# Fitting a helical minibinder to a response regulator

The target is a DNA-binding response regulator, a type of protein used in bacterial signalling.

Target sequence: MRVLLVEDEQPLAGYIAAGLRKHGFAVDVAGDGQSALDKGEFTPYDVVVLDRDLPIVHGDTVCRRLAESGTSRILMLTASGAVRDRVDGLTLGADDYLGKPFAFAELVARVQALSRRSAPARPPVLRAADVTLDSSRRCAERGGRALHLTPKEFGVLEQLLAGAGDVVSAETLLEKVWDEHADPFTNAVRIAVGTLRRKLGDPALIETVTGAGYRIAARPACD

Starting binder, 64 residues: PGPAEIKMMQTTYMMAIIYLEIKLEDVQDDFADHAEDPDVKFVVKRLEDMIEFLMEEYNRRFRQ

In silico complex, binder last:
Amino acid sequence: MRVLLVEDEQPLAGYIAAGLRKHGFAVDVAGDGQSALDKGEFTPYDVVVLDRDLPIVHGDTVCRRLAESGTSRILMLTASGAVRDRVDGLTLGADDYLGKPFAFAELVARVQALSRRSAPARPPVLRAADVTLDSSRRCAERGGRALHLTPKEFGVLEQLLAGAGDVVSAETLLEKVWDEHADPFTNAVRIAVGTLRRKLGDPALIETVTGAGYRIAARPACD
Amino acid sequence: PGPAEIKMMQTTYMMAIIYLEIKLEDVQDDFADHAEDPDVKFVVKRLEDMIEFLMEEYNRRFRQ
Repeated sequence: MRVLLVEDEQPLAGYIAAGLRKHGFAVDVAGDGQSALDKGEFTPYDVVVLDRDLPIVHGDTVCRRLAESGTSRILMLTASGAVRDRVDGLTLGADDYLGKPFAFAELVARVQALSRRSAPARPPVLRAADVTLDSSRRCAERGGRALHLTPKEFGVLEQLLAGAGDVVSAETLLEKVWDEHADPFTNAVRIAVGTLRRKLGDPALIETVTGAGYRIAARPACD
Repeated sequence: PGPAEIKMMQTTYMMAIIYLEIKLEDVQDDFADHAEDPDVKFVVKRLEDMIEFLMEEYNRRFRQ
């Protein structure tokens, strides 16, 4: 999922982008309205998080022009949640609004909700066989039994389920779940997969594809 | 204070709130297997209280 964050206060933009990336979004940052329009023209973003108060090209202008293209969902960050601000935004074509101060979890939830509208049917709950994982609530279960996963184990399961039966390489898991600075010689991925297998229990779901990575089988066992 | 100063103060509060929320997530992630440890609970509670205080202070100062 690709997100464009449009925020002129660089330290604030950095914190928001870091938090969104931790939740599995690919985030590009535009520090002004013109950069946002240029990036939006070049890259098809699923969601644009747009600060209304931008210098030079105002957020209202950015919102109107992006809404006319119709390719991205728009979450507008407003100075307040006042009725007037929401009414003005509806006229501009934004898809959702979030007043300051906002809980970061609420920002994440609204971005996730909008990304589902923009993407081919990617449900907020990932499923394979009798396993379900809710990315928004950060919970997972198998056959109704809650799974007590660490953040890394949760991230691994999320990536394997999102792979939809395709092989996910250990390198991809390291990059997506740990970070880009993780030691490529670590056994961390193999250890996390081993623990995840034990917590998932029987029948086994995670397949090792030697030399390539891991996958969750697309076909359930008949037994 | 003028509009630019008000925006700067609002931005500072938002940066602090978001920083603390990310820190809270980090603590919960790093110590997920130790959530019932009294020291972990204490740190989580302090972070939650600080976030709540900043949210309330933001509303008191800027929502009139």

The target's site has a hydrophobic middle, including Leu12, Tyr15, Ile16, Pro101, Phe102 and Phe104, with Asp8 and Glu9 at one end and Lys22 and His23 at the other. The binder's first helix spans the site, while its second, carrying positions 55 to 63, meets the loop around target Pro101.

All structures and outcomes here come from computation, not from measurement. Every change is in the binder, and each mutant is made from, and compared with, the best design so far.

## Methionine 14 to tryptophan, tyrosine 19 to tryptophan, methionine 55 to leucine

Met14 touches target Leu12 and Lys100 through Phe102, Tyr19 meets target Tyr15, and Met55 meets target Pro101 and Ala103. What happens when all three change?

Prediction: The mutant is predicted to impair binding. No reliable pose emerges, perhaps because a bulky tryptophan crowds the interface.

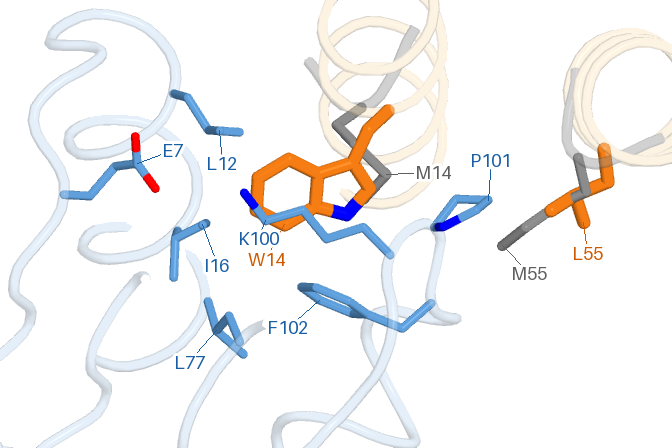
Methionine 14 to tryptophan and methionine 55 to leucine near target Leu12 and Pro101, with old side chains gray, new ones orange and target residues blue. Throughout, dashed lines are the polar contacts of just the one model drawn; the discussion ignores those that don't recur across predictions.

## Threonine 11 to tyrosine, methionine 14 to phenylalanine

Thr11 rests on target Glu9 and Leu12, a helical turn from the binder's Met14. How do two aromatic rings fare here?

Prediction: The predicted effect is negative, and the binder's placement is uncertain. Together, the rings may need more room than the site offers.

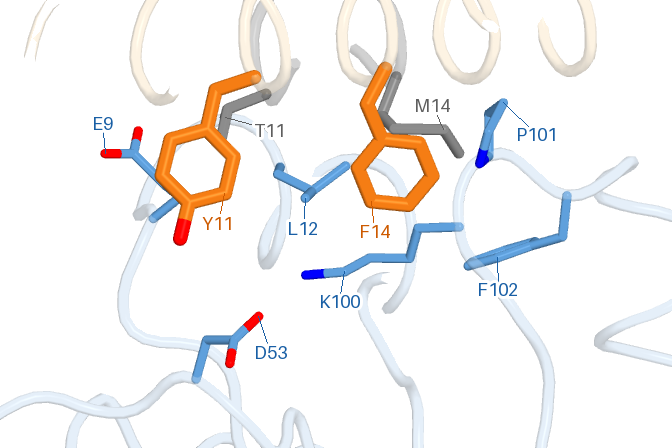
Threonine 11 to tyrosine and methionine 14 to phenylalanine near target Glu9 and Leu12.

## Isoleucine 18 to glutamate, tyrosine 58 to lysine

Ile18 sits among target Tyr15, Ile16, Phe102 and Phe104, while Tyr58 lies against target Lys100 and Pro101. What does adding charges do?

Prediction: Binding is predicted to weaken sharply, with no dependable pose. A likely contributor is the cost of stripping water from a charge in hydrophobic surroundings.

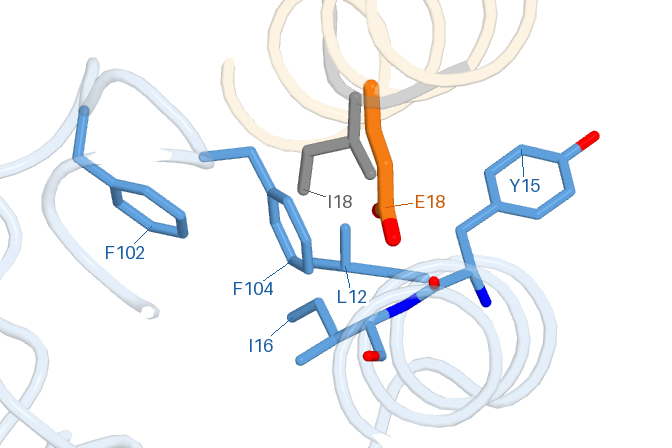
Isoleucine 18 to glutamate, overlaid on the earlier pose, near target Ile16 and Phe102.

## Glutamate 21 to serine

Glu21 touches target Ala103 and Phe104, hydrogen bonding to the latter's backbone. How does a short, neutral side chain compare?

Prediction: Serine is predicted to improve binding and is carried forward. It keeps the hydrogen bond, and binder Ile22 and Glu25 now reach target Phe104 too. Removing a long, charged group probably lets the helix settle against that ring.

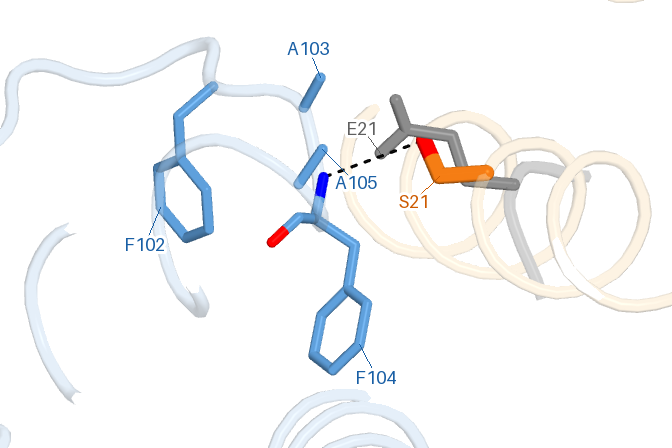
Glutamate 21 to serine beside target Ala103 and Phe104.

## Lysine 7 to threonine, arginine 63 to serine

In the best design so far, Lys7 forms salt bridges with target Asp8 and Glu9. Arg63 hydrogen bonds to the target's Ala79 backbone and touches its Ser80. What follows from replacing both?

Prediction: The pair is predicted to weaken binding. Thr7 only grazes target Glu9, and Ser63 makes no lasting contact. The lost salt bridges are a plausible cause.

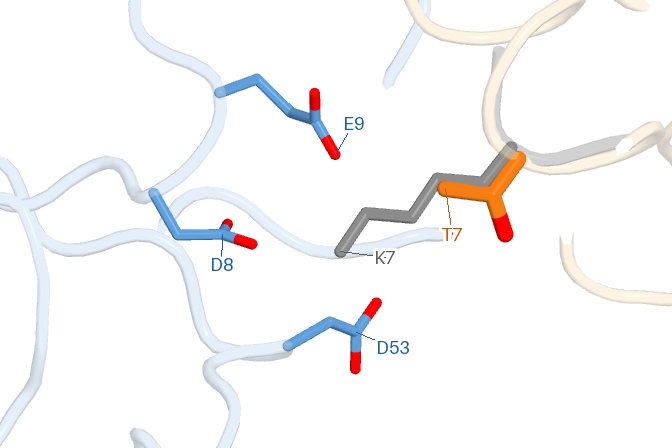
Lysine 7 to threonine near target Asp8 and Glu9.

## Methionine 15 to leucine, isoleucine 18 to tyrosine, arginine 63 to glutamine

Met15 covers target Pro11, Leu12 and Tyr15, Ile18 occupies the hydrophobic middle, and Arg63 reaches target Ala79. How does this trio fare?

Prediction: The predicted effect is strongly negative. Leu15 keeps the same partners and Gln63 bonds to the target backbone, but binder positions 18, 21 and 22 all lose interactions with target Phe104. Tyrosine's bulk may lift that stretch of helix.

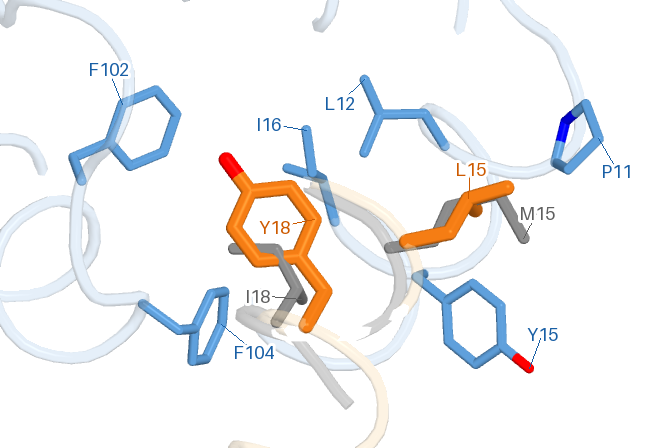
Isoleucine 18 to tyrosine and methionine 15 to leucine near target Tyr15 and Phe104.

## Isoleucine 22 to valine, glutamate 25 to proline, aspartate 26 to asparagine

Ile22 touches target Gly19 and Phe104, Glu25 hydrogen bonds to target His23, and Asp26 pairs with target Lys22. What does reworking this end do?

Prediction: These changes are predicted to impair binding. Val22 loses target Gly19, Pro25 disengages, and Asn26 trades a salt bridge for a hydrogen bond. Proline may also distort the helix.

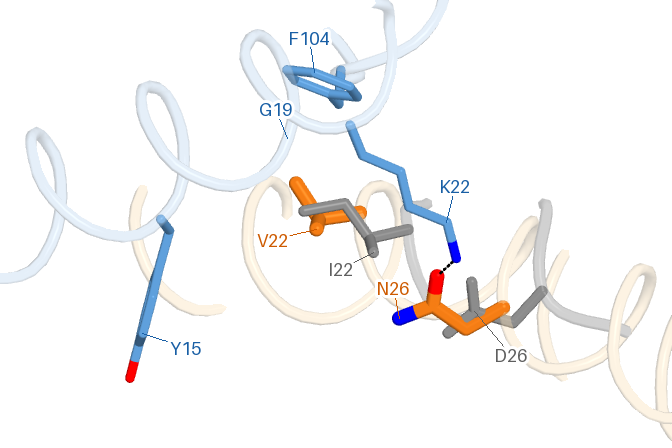
Isoleucine 22 to valine and aspartate 26 to asparagine near target Gly19 and Lys22.

## Isoleucine 18 to methionine, methionine 55 to isoleucine, arginine 63 to asparagine

Ile18 lies in the hydrophobic middle, Met55 now touches target Pro101 and Phe102, and Arg63 meets target Ala79 and Ser80. Do these changes matter?

Prediction: Predicted binding is about the same, and none is kept. Met18 retains target Ile16, Phe102 and Phe104, Ile55 shifts to target Ala103, and Asn63 bonds to the target's Lys100 backbone. Preserved hydrophobic character may explain the tolerance.

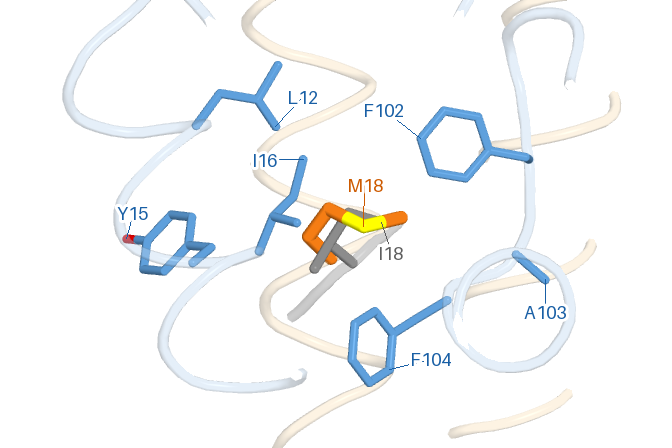
Isoleucine 18 to methionine near target Ile16 and Phe104.

## Methionine 55 to glutamine

Met55 rests on target Pro101 and Phe102. What about a polar side chain of similar length?

Prediction: Glutamine is predicted to weaken binding. It touches only target Pro101, suggesting that the lost hydrophobic contact matters in this version of the binder.

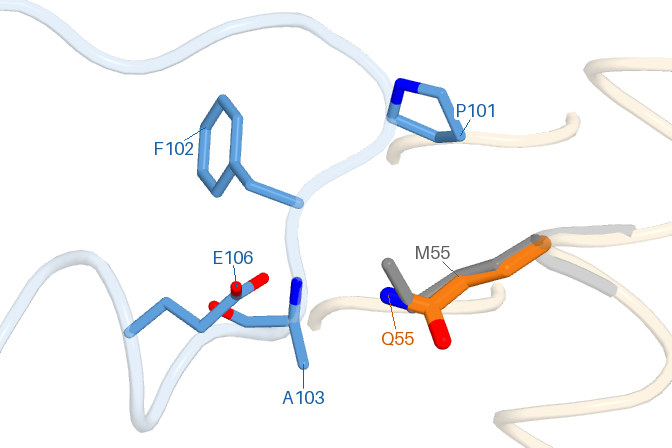
Methionine 55 to glutamine near target Pro101 and Phe102, with the old binder overlaid on the new pose.

## Arginine 63 to serine

Arg63 contacts target Ala79 and Ser80. What happens when it changes alone?

Prediction: The predicted effect is neutral, so arginine stays. Ser63 has no stable partner, while binder Asp29 gains a salt bridge to target Lys22. This points to losing Lys7 as the likelier problem in the earlier pair.

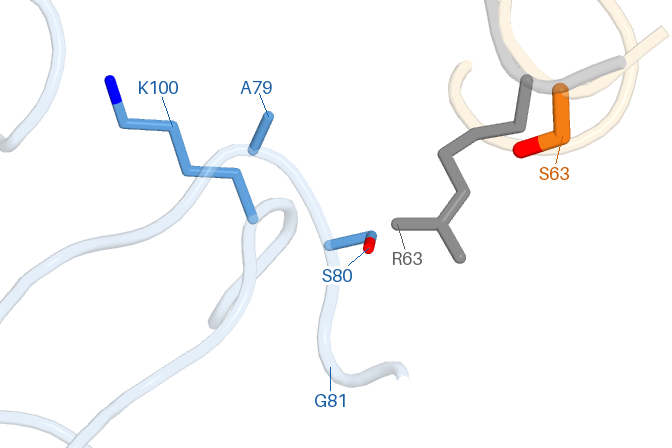
Arginine 63 to serine near target Ala79 and Ser80.

## Isoleucine 22 to methionine

Ile22 lies against target Gly19 and Phe104. How does a longer, more flexible chain compare?

Prediction: Predicted binding holds level, and isoleucine remains. Met22 keeps target Gly19, but several interactions with target Phe104 disappear. The contacts do not explain the even result.

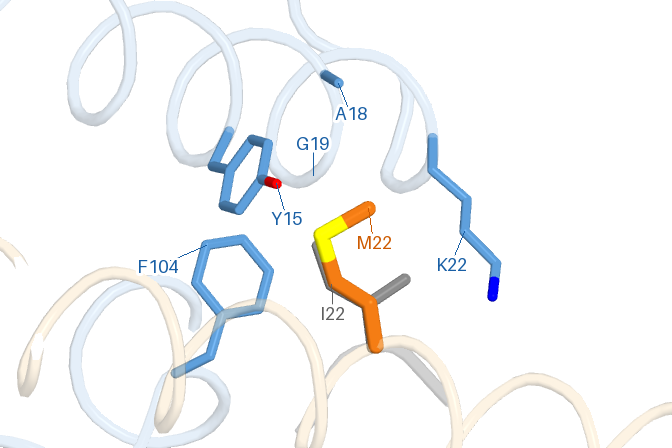
Isoleucine 22 to methionine near target Gly19 and Phe104.

## Methionine 55 to leucine

What does a branched hydrocarbon do in Met55's place on target Pro101 and Phe102?

Prediction: Binding is predicted to stay much the same, and the change is set aside. Leu55 keeps both partners and adds target Ala103, possibly offsetting contacts lost along the first helix.

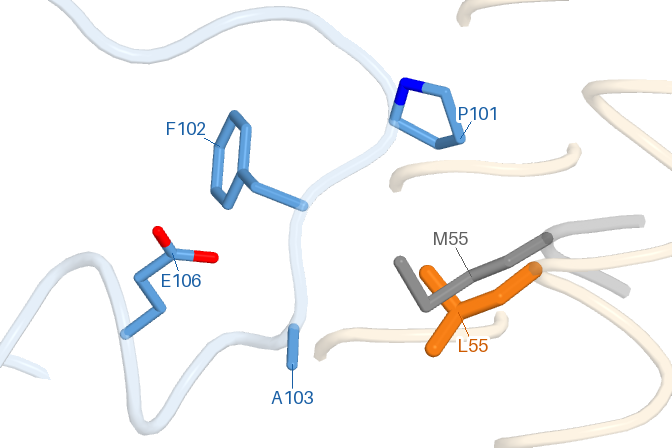
Methionine 55 to leucine near target Pro101 and Ala103.

## Methionine 14 to phenylalanine, isoleucine 18 to leucine, arginine 63 to isoleucine

Met14 and Ile18 share target Phe102, while Arg63 sits by target Ser80. How do three hydrophobic replacements fare?

Prediction: Together they are predicted to impair binding. Phe14 and Leu18 stay engaged, but Ile63 merely brushes target Ser80 and binder Lys7 loses both salt bridges. Reshaping the middle may displace the helix's end.

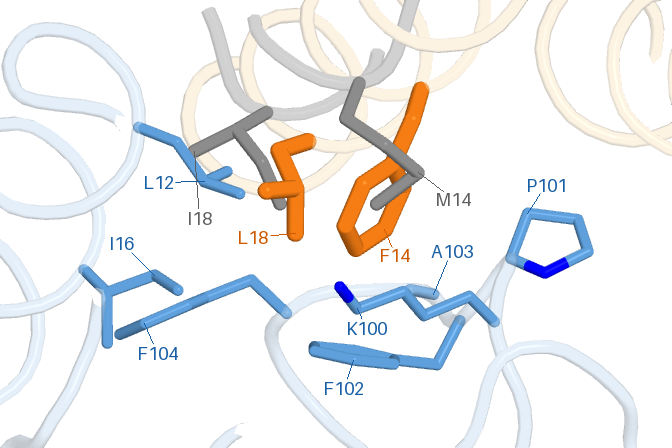
Methionine 14 to phenylalanine and isoleucine 18 to leucine near target Leu12 and Phe102.

## Isoleucine 22 to leucine, arginine 63 to asparagine

Ile22 meets target Gly19 and Phe104, and Arg63 meets target Ala79 and Ser80. What does this pairing do?

Prediction: The predicted effect is positive, and both changes carry forward. Leu22 keeps its partners and Asn63 hydrogen bonds to the target's Lys100 backbone. Binder Glu25 gains a salt bridge with target Lys22, though binder Ser21 loses its hydrogen bond. Leucine may suit the helix better, but neither change is tested alone.

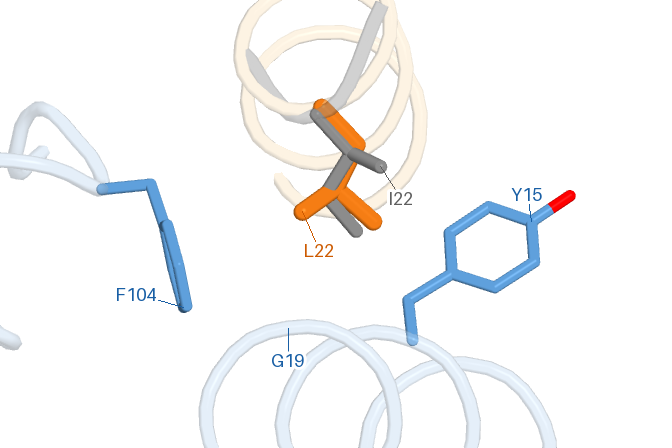
Isoleucine 22 to leucine near target Gly19 and Phe104, with the old binder overlaid on the new pose.

## Alanine 32 to serine

Ala32 sits in a binder loop without persistent target contact. Does a hydroxyl make a difference?

Prediction: Predicted binding is essentially unchanged, so alanine stays. Ser32 finds no regular partner either, which probably explains why.

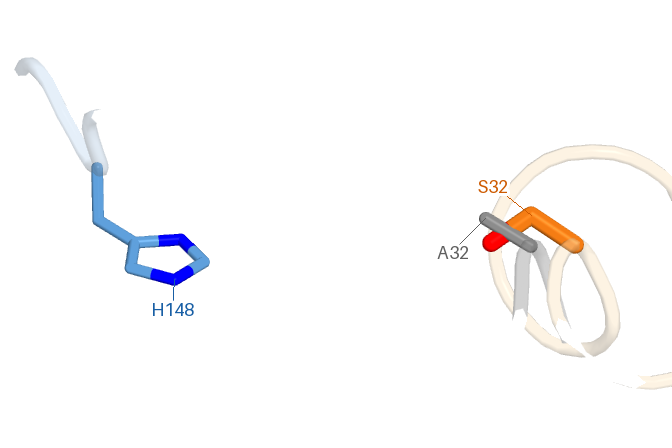
Alanine 32 to serine, shown with target His148.

## Lysine 7 to arginine, isoleucine 18 to arginine, glutamate 25 to lysine

Lys7 pairs with target Asp8 and Glu9, Ile18 touches the target's aromatic rings, and Glu25 engages target Lys22 and His23. How does the site respond to more positive charge?

Prediction: The mutant is predicted to impair binding severely and cannot be placed confidently. Arg18 would probably bury a charge, and Lys25 may repel target Lys22.

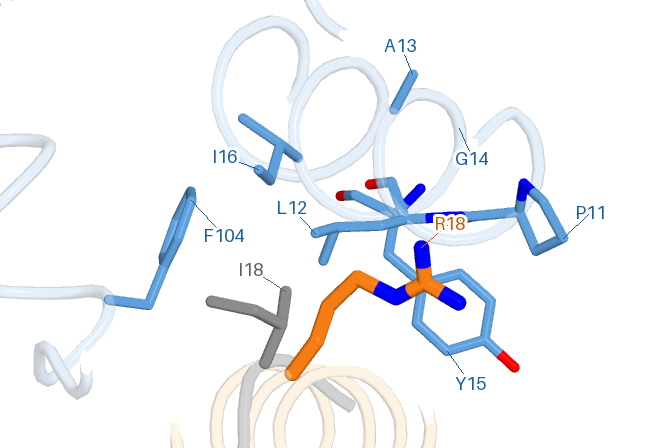
Isoleucine 18 to arginine, overlaid on the earlier pose, near target Tyr15 and Phe104.

## Methionine 15 to threonine, aspartate 30 to glutamine, methionine 55 to glutamine

Met15 covers target Pro11, Leu12 and Tyr15, Met55 spans target Pro101 through Ala103, and Asp30, on the first helix, has no regular target partner. What do three neutral, polar replacements do?

Prediction: They are predicted to strengthen binding, and all are kept. Thr15 retains target Pro11 and Tyr15, Gln55 touches target Pro101, and Gln30 stays free. Binder Ile18 gains target Leu12, and binder Ser21 recovers its hydrogen bond. The smaller threonine may let the helix seat more closely. Since Gln55 alone fares worse in an earlier background, it may be tolerated here rather than helpful.

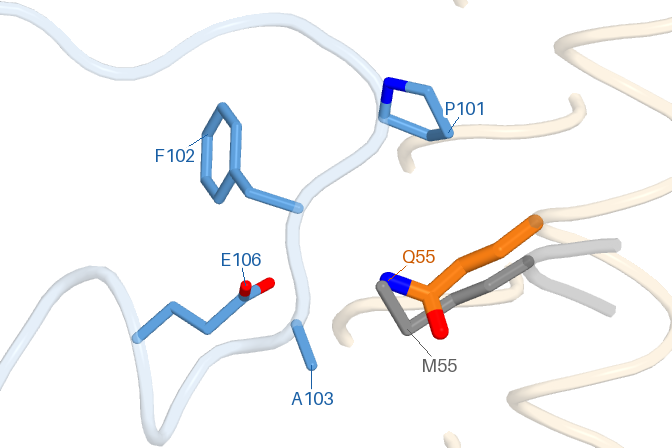
Methionine 55 to glutamine near target Pro101 and Ala103.

## The best design overall

This last mutant ranks highest, with a confidently modelled interface and far better predicted binding than the start. It carries Thr15, Ser21, Leu22, Gln30, Gln55 and Asn63.

Final sequence: PGPAEIKMMQTTYMTAIIYLSLKLEDVQDQFADHAEDPDVKFVVKRLEDMIEFLQEEYNRRFNQ

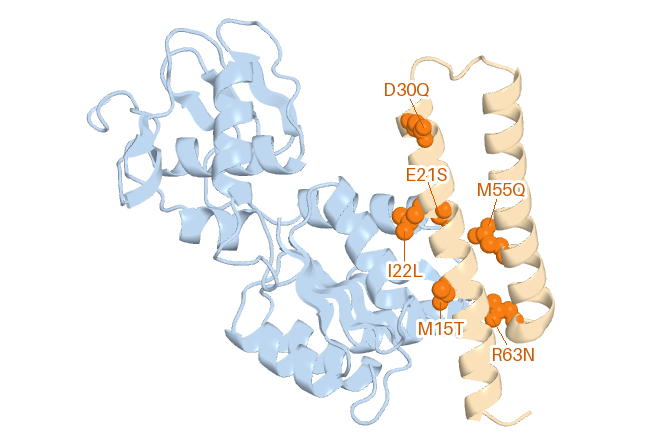
The final complex, with the target pale blue, the binder pale orange and side chains that differ from the start as orange spheres.

## What this target wants

The predictions favor medium-sized hydrophobic side chains along the binder's first helix: Met14 against target Leu12 and Phe102, Ile18 among the aromatic rings, and Leu22 beside target Phe104. They also favor a small serine at 21, the only change predicted to help by itself.

At the ends, they favor complementary charges: Lys7 facing target Asp8 and Glu9, and acidic residues at 25, 26 and 29 facing target Lys22. The second helix covers target Pro101 with positions 55, 58 and 59. Methionine and leucine fare alike at 55, and position 63 does not need arginine.

The predictions disfavor charge or tyrosine at binder position 18, aromatic rings at 14, and proline or lysine at 25, although each of these warnings comes from mutants carrying several changes.